A tryptophan on one of the target's strands is the landmark of this site, with acidic loops and a pair of neighbouring cysteines close by. The target is a DUF551 domain-containing protein from Stenotrophomonas, and the starting design was an 81-residue helical minibinder. All structures and binding effects here came from a prediction model, not from laboratory experiments.

Target sequence: MSKESIEQRARELLAECARKIGQPEYAYHVGCGGDLDLEDQALIETLMVALTPQWQPIESAPKGQEVLVWRTDQGVFIAMIATPDMVMSESDIEECCLPEDFEEWYCEAWGWLEDDLRPTRWMPKPAEPEAV

Starting design: LARALRYAERLLIDADTPAEFKKIRHLLMSLRRFVTDPAIKAEVFRNILLGFNASSPAGTRMHYREALRLIKDFVEREEAQ

The two are predicted to dock like this:
Amino acid sequence: MSKESIEQRARELLAECARKIGQPEYAYHVGCGGDLDLEDQALIETLMVALTPQWQPIESAPKGQEVLVWRTDQGVFIAMIATPDMVMSESDIEECCLPEDFEEWYCEAWGWLEDDLRPTRWMPKPAEPEAV
Amino acid sequence: LARALRYAERLLIDADTPAEFKKIRHLLMSLRRFVTDPAIKAEVFRNILLGFNASSPAGTRMHYREALRLIKDFVEREEAQ
Repeated sequence: MSKESIEQRARELLAECARKIGQPEYAYHVGCGGDLDLEDQALIETLMVALTPQWQPIESAPKGQEVLVWRTDQGVFIAMIATPDMVMSESDIEECCLPEDFEEWYCEAWGWLEDDLRPTRWMPKPAEPEAV
Repeated sequence: LARALRYAERLLIDADTPAEFKKIRHLLMSLRRFVTDPAIKAEVFRNILLGFNASSPAGTRMHYREALRLIKDFVEREEAQ
């Protein structure tokens, strides 16, 4: 998302708060991009941080758990750092010539993502909806 | 390695279903590890991607066979050195 789109989402949240406390004219002012005082500008900047996707350097990614990953030429997809026994049958491992202690990024669509295909950013997957 | 290359060739003779192509695609990705020339390595992946996006099983087989040929040619040249 662009910074401008994130800012507009933050402004819509502030506008909704203003409507809830009975300030519809201020809600309109905020939602249309009106100037904000110092306190509300700080609130908007804080909301923008909360709304910004938190992509992290790939070096901090957890092992053995599916995460969202990103590569410039492939976009966003699901992958995890895995060992062959986590994702392959024993017969498939035997046929693939993998080293004994092999550990690498794995995705369902492509398989093993080594060298030039490694993702460069990650973030946690969203929580699943809670069962009722 | 030579066994895995022959296995890939065998699978590609008559692969037709998405599950068969996924197995071959994953095998090709693991075999790509043995290609150390960056240009050849990139061309292998380009053919895997073209096969993945092909509009027919025959198109997929064609591109996966080219990916395999590139791997085999590289490996055989290195063994001859």

That tryptophan is Trp110. Residues named below with numbers up to 52 belong to the binder, and those from 71 upward to the target. Each trial was built on and compared with the working design, the best one up to that point.

## Trial 1: R3Q/R25V/F45Y

Arg3 in helix 1 paired with the target's Glu95. Arg25 in helix 2 hydrogen-bonded to the Ala109 backbone and lay against Trp110, while Phe45 in helix 3 touched Gln74 and Leu117. The changes were predicted to be tolerated but were not kept. Gln3 made no lasting contact, Val25 still reached Trp110, and Tyr45 hydrogen-bonded to Arg71, so gains may have offset losses.

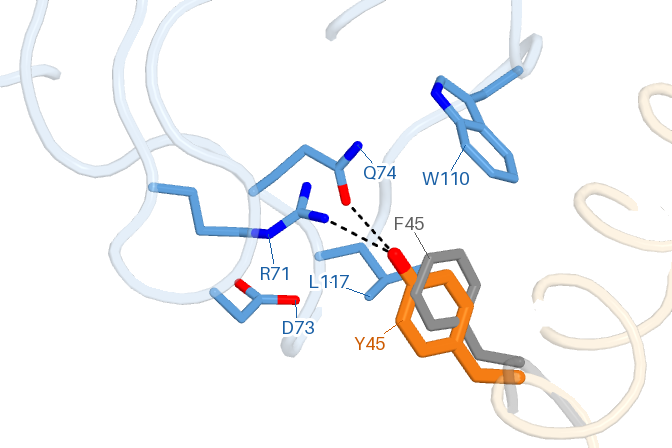
F45Y near Arg71, Gln74 and Leu117, with the old side chain gray, the new one orange and target residues blue. These views use one predicted model apiece and draw its polar contacts as dashes; the discussion ignores those that don't recur across predictions.

## Trial 2: K22M/K23P

These helix 2 lysines formed salt bridges, Lys22 with Glu108 and Lys23 with Asp92. The variant was expected to be a weaker binder. Both bridges vanished and Met22 only grazed Glu108. Proline may also have strained the helix.

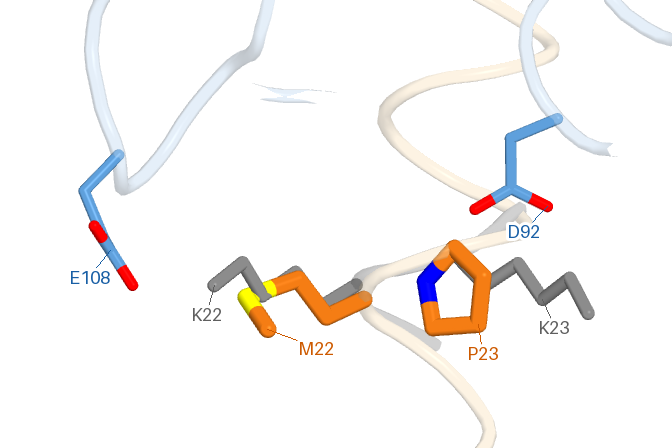
K22M/K23P beside the target's Asp92 and Glu108.

## Trial 3: F45R/F52K

In helix 3, Phe45 rested on Gln74 and Leu117, and Phe52 on Trp110. This pair was predicted to be severely damaging. Lys52 touched Ala109 and Trp110. Arg45 paired with Asp73 but sat near the target's Arg71, a possible source of repulsion, and the binder's Arg33 lost its hold on Cys97, Pro99 and Phe102.

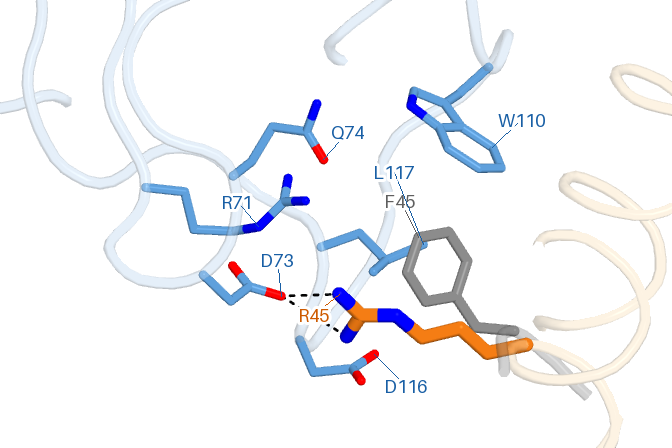
F45R among the target's Arg71, Asp73 and Leu117.

## Trial 4: K22F

Lys22 both lay along Glu108 and paired with its charge. Phenylalanine here was expected to give a weaker binder. The ring still touched Glu108, which suggests that packing could not replace the salt bridge.

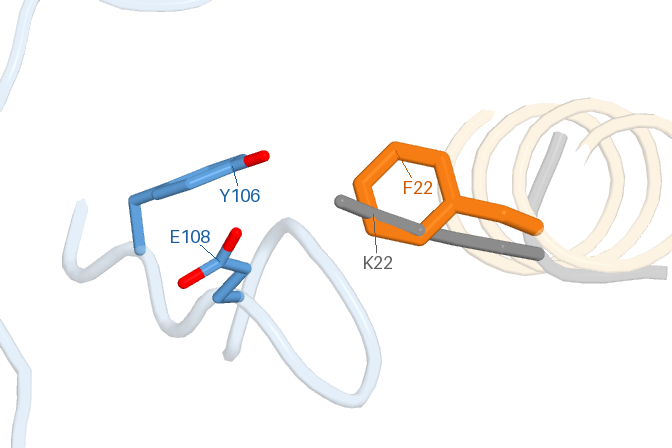
K22F beside the target's Tyr106 and Glu108.

## Trial 5: L27I/R32E/K41E

In helix 2, Leu27 brushed Glu95 and Cys96, while Arg32 bridged to Glu114 and Asp116 and touched Leu117. Lys41 in helix 3 paired with Glu114 and Asp115. The predicted damage was severe, and the binder could not be placed reliably. Glutamates facing this acidic loop would probably be repelled, although no change was tested alone.

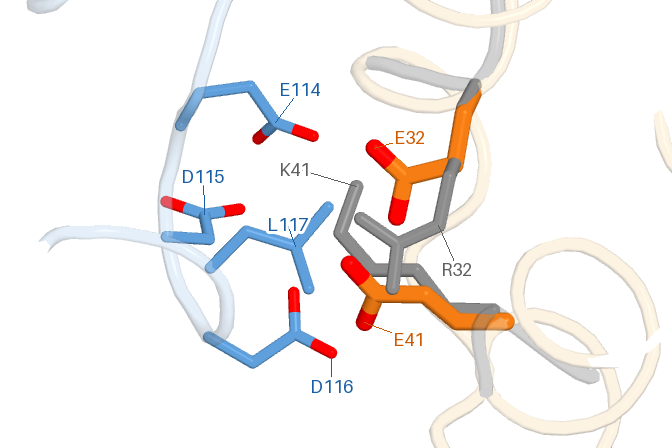
R32E/K41E laid onto the earlier design's pose, near Glu114, Asp115 and Asp116.

## Trial 6: H26V/K41R

His26 in helix 2 nestled against Tyr106, Trp110 and Gly111, hydrogen-bonding to the backbone of Glu108 and Gly111. Lys41 faced Glu114 and Asp115. A much weaker binder was expected, with no dependable binding geometry. Arginine preserves the charge, whereas valine's side chain cannot hydrogen-bond, making H26V the likelier cause.

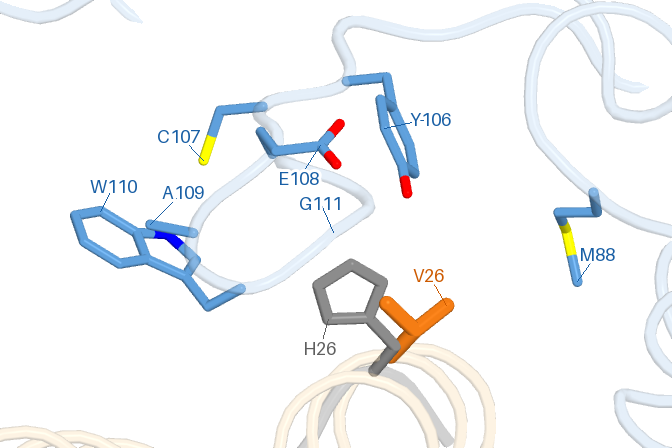
H26V near the target's Tyr106, Glu108, Trp110 and Gly111.

## Trial 7: R25E/F34L/L49Y

Arg25 held the Ala109 backbone and Trp110, Phe34 in helix 2 touched Cys97, and Leu49 in helix 3 met Trp110. Together the changes were predicted to be highly damaging, leaving the binder's placement uncertain. Added negative charge or crowding at Trp110 could have been responsible.

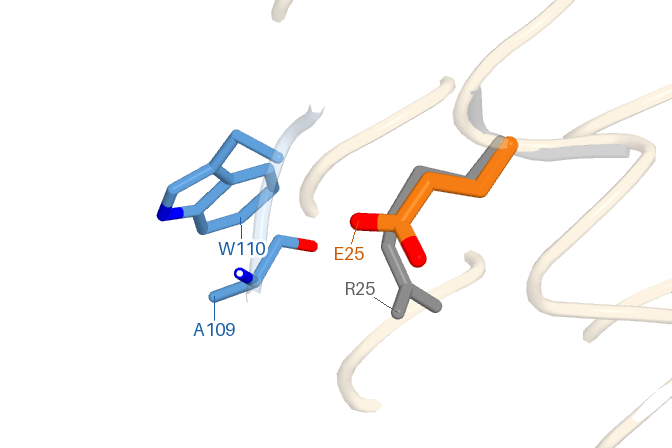
R25E beside the target's Ala109 and Trp110.

## Trial 8: Y7F/F52K

Tyr7 in helix 1 leaned on Glu95, and Phe52 on Trp110. The pair was predicted to be advantageous and entered the working design. Phe7 kept its contact, while Lys52 touched Ala109 as well as Trp110. Lysine may suit the spot by laying its hydrocarbon stem on the ring and adding positive charge to face an acidic target. Neither change was isolated, but the result pointed to F45R as the problem in trial 3.

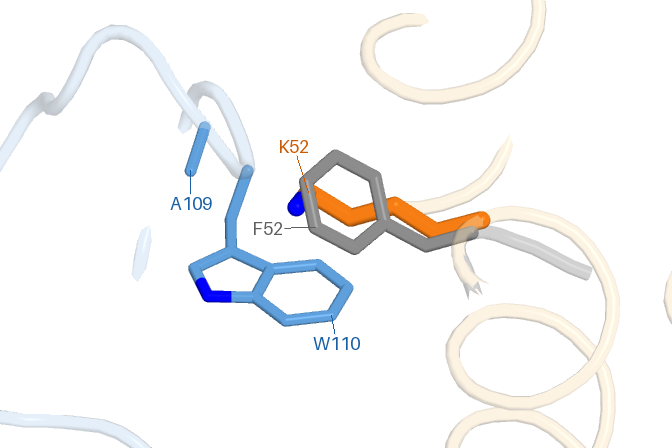
F52K beside the target's Ala109 and Trp110.

## Trial 9: R32A/F45H

Arg32 paired with Glu114 and Asp116, and Phe45 now rested on Trp110 and Leu117. This variant was expected to be a weaker binder. Ala32 scarcely reached Glu114, His45 touched Glu114 and Leu117, and both position 45 and Met29 came away from Trp110. Lost salt bridges and thinner tryptophan packing may both have mattered.

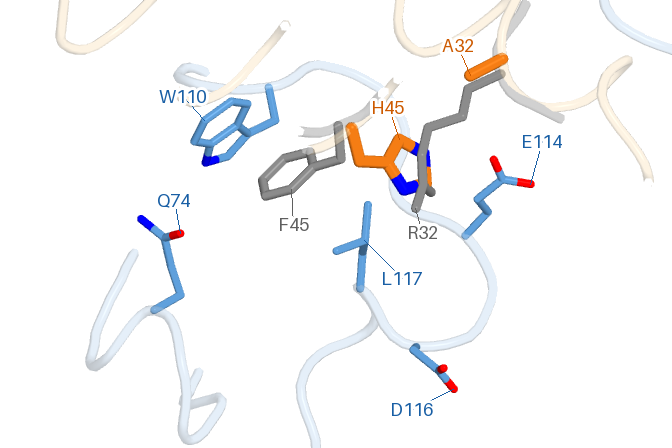
R32A/F45H near the target's Trp110, Glu114, Asp116 and Leu117.

## Trial 10: R33V

Arg33 in helix 2 hydrogen-bonded to the Cys97 backbone and touched Pro99, Phe102 and Glu114. Valine was predicted to be advantageous and was carried forward. It sat against Leu98, Phe102 and Glu114, and the binder's Ser30 also reached Leu98. A compact nonpolar side chain apparently suited this largely hydrophobic patch, despite the loss of the hydrogen bond and of the Lys41 bridge to Asp115.

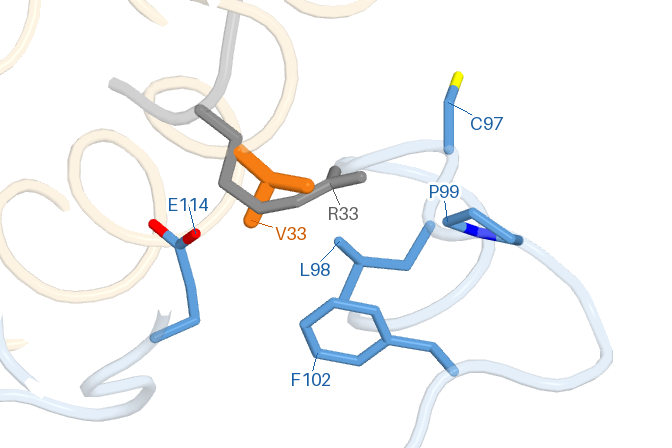
R33V among the target's Leu98, Pro99, Phe102 and Glu114.

## Trial 11: A4M/L49I/K52S

Ala4 in helix 1 only skimmed Glu95, Cys96 and Cys97, while Leu49 and Lys52 lay on Trp110. A far weaker binder was expected. Met4 packed against the residues alanine had skimmed, and Ile49 and Ser52 still touched Trp110. Phe45 lost Trp110 and Ser30 lost Leu98, but the contacts did not readily explain so large a drop.

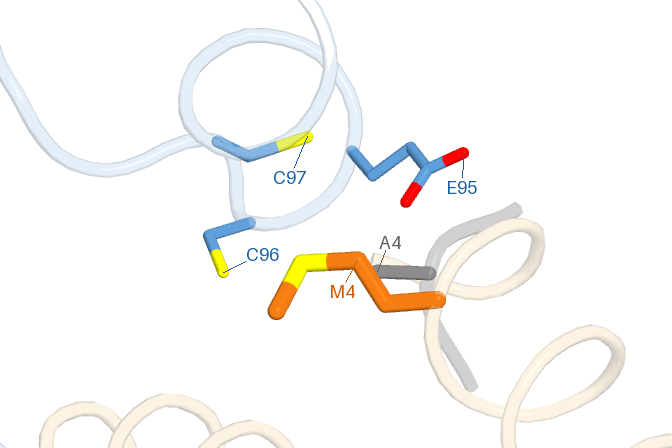
A4M beside the target's Glu95, Cys96 and Cys97.

## Trial 12: R32Q

Arg32 still bridged Glu114 and Asp116 and lay on Leu117. This change alone was predicted to be severely damaging, and no trustworthy complex emerged. Glutamine is polar but neutral, so the acidic loop probably needed the charge, consistent with the earlier alanine and glutamate variants.

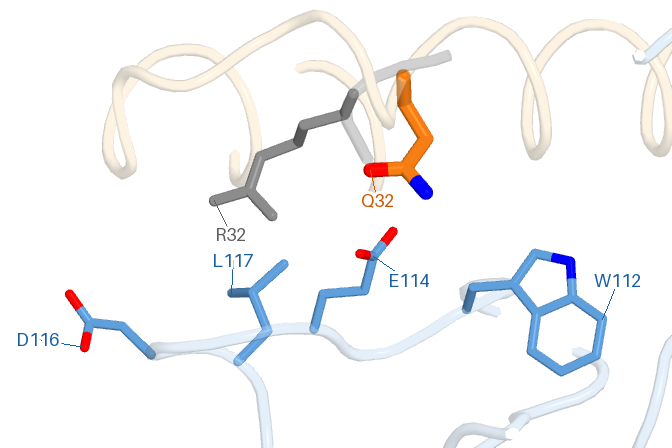
R32Q near the target's Glu114, Asp116 and Leu117.

## Trial 13: R25M/M29Y

Arg25 and Met29 both met Trp110 from helix 2, and Arg25 also bonded to the Ala109 backbone. The variant was expected to be a much weaker binder and could not be positioned with confidence. Since a variant with valine at 25 had been tolerated, crowding by the rigid Tyr29 ring was the more plausible cause.

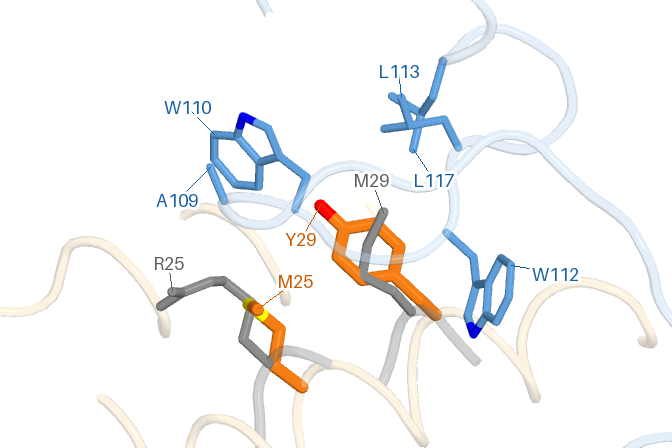
R25M/M29Y near the target's Ala109, Trp110 and Leu117.

## Trial 14: L1M/L31Y/F34Y

Leu1 at the binder's N-terminus hardly touched Cys97, Leu31 in helix 2 hardly touched Cys96, and Phe34 rested on Cys97. A stronger binder was expected, and all the changes joined the working design. Met1 settled on Cys97. Tyr31 hydrogen-bonded to the Glu95 backbone and covered Cys96, while Tyr34 bonded to the Cys97 backbone and lay against Cys97 and Pro99. This stretch seemed to suit rings tipped with a hydroxyl, though the credit could not be divided.

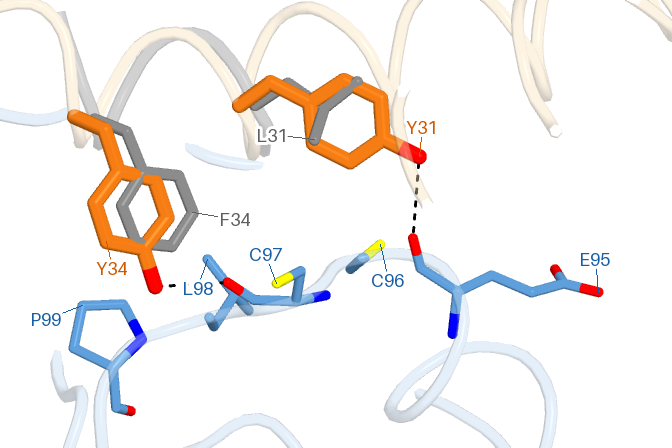
L31Y/F34Y along the target's Glu95, Cys96, Cys97 and Pro99.

## Trial 15: Y34F/K41R

Tyr34 held the Cys97 backbone and touched Pro99, while Lys41 paired with Glu114 and touched Asp115. The changes were predicted to be damaging. Phe34 lay on Cys97 and Leu98 without the hydrogen bond, and Arg41 bridged to Glu114, Asp115 and Asp116. A decline despite the added salt bridges suggested that the Tyr34 hydroxyl mattered, although a cost from Arg41 could not be excluded.

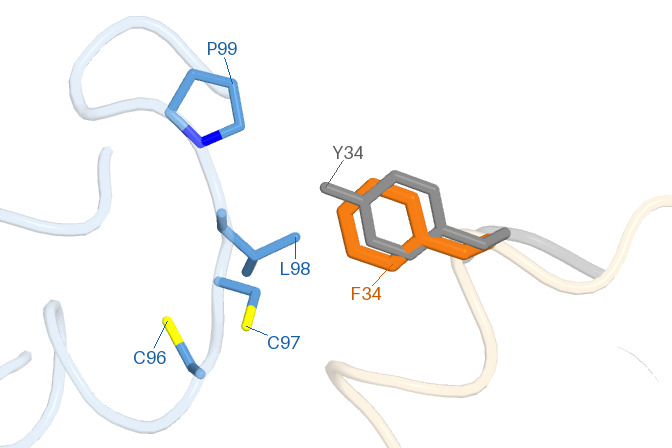
Y34F beside the target's Cys97, Leu98 and Pro99.

## Trial 16: R25K

Arg25 still bonded to the Ala109 backbone and lay against Trp110. Lysine was predicted to be tolerated, and the working design kept arginine. Lys25 reproduced both interactions, which probably explained the similar result, though the binder's Ile48 slipped off Trp110.

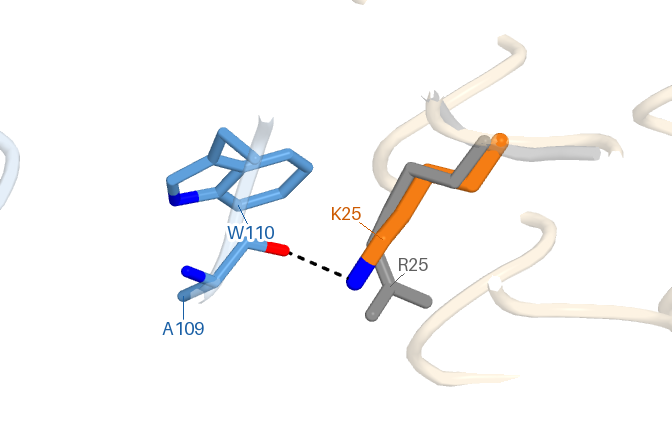
R25K beside the target's Ala109 and Trp110.

## Trial 17: H26T/S30Y/K41Q

His26 bonded to the backbone of Glu108 and Gly111, Ser30 in helix 2 sat against Cys96 and Leu98, and Lys41 paired with Glu114. The set was predicted to be highly damaging, with no reliable placement. Threonine may have been too short, tyrosine too bulky, or glutamine's lack of charge costly.

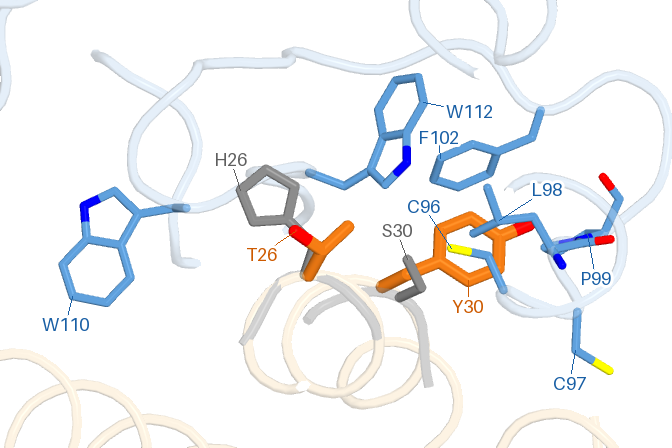
H26T/S30Y laid onto the earlier design's pose, near Cys96, Leu98 and Trp110.

## What the predictions favor

The best design came from trial 14 and carried L1M/Y7F/L31Y/R33V/F34Y/F52K. It was expected to be a far stronger binder than the start, and its interface was modelled with confidence.

Final design: MARALRFAERLLIDADTPAEFKKIRHLLMSYRVYVTDPAIKAEVFRNILLGKNASSPAGTRMHYREALRLIKDFVEREEAQ

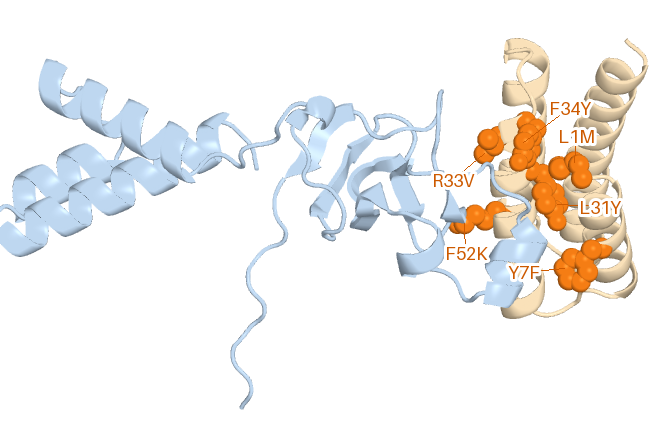
The final complex, with the target pale blue, the binder pale orange and side chains that differ from the start as orange spheres.

The predictions favored surrounding the target's Trp110 with nonpolar surface from Met29, Phe45, Ile48, Leu49 and the stems of Arg25 and Lys52, with His26 bonding to the nearby backbone. Lysine served about equally well at 25. They also favored positive charge at binder position 32, facing Glu114 and Asp116, and at 22, facing Glu108. Both were supported by single changes, while the case for Lys23 and Lys41 rested on combined ones. Along the target's Glu95 to Phe102, they preferred compact, nonpolar valine at 33 and, less certainly, tyrosines at 31 and 34 that reach the backbone.

The clearest things to avoid were neutral replacements for Arg32 and Lys22. Combined changes also argued against glutamates facing the acidic loop, replacing His26, bulky rings at 29 or 30, and arginine at 45 beside the target's Arg71.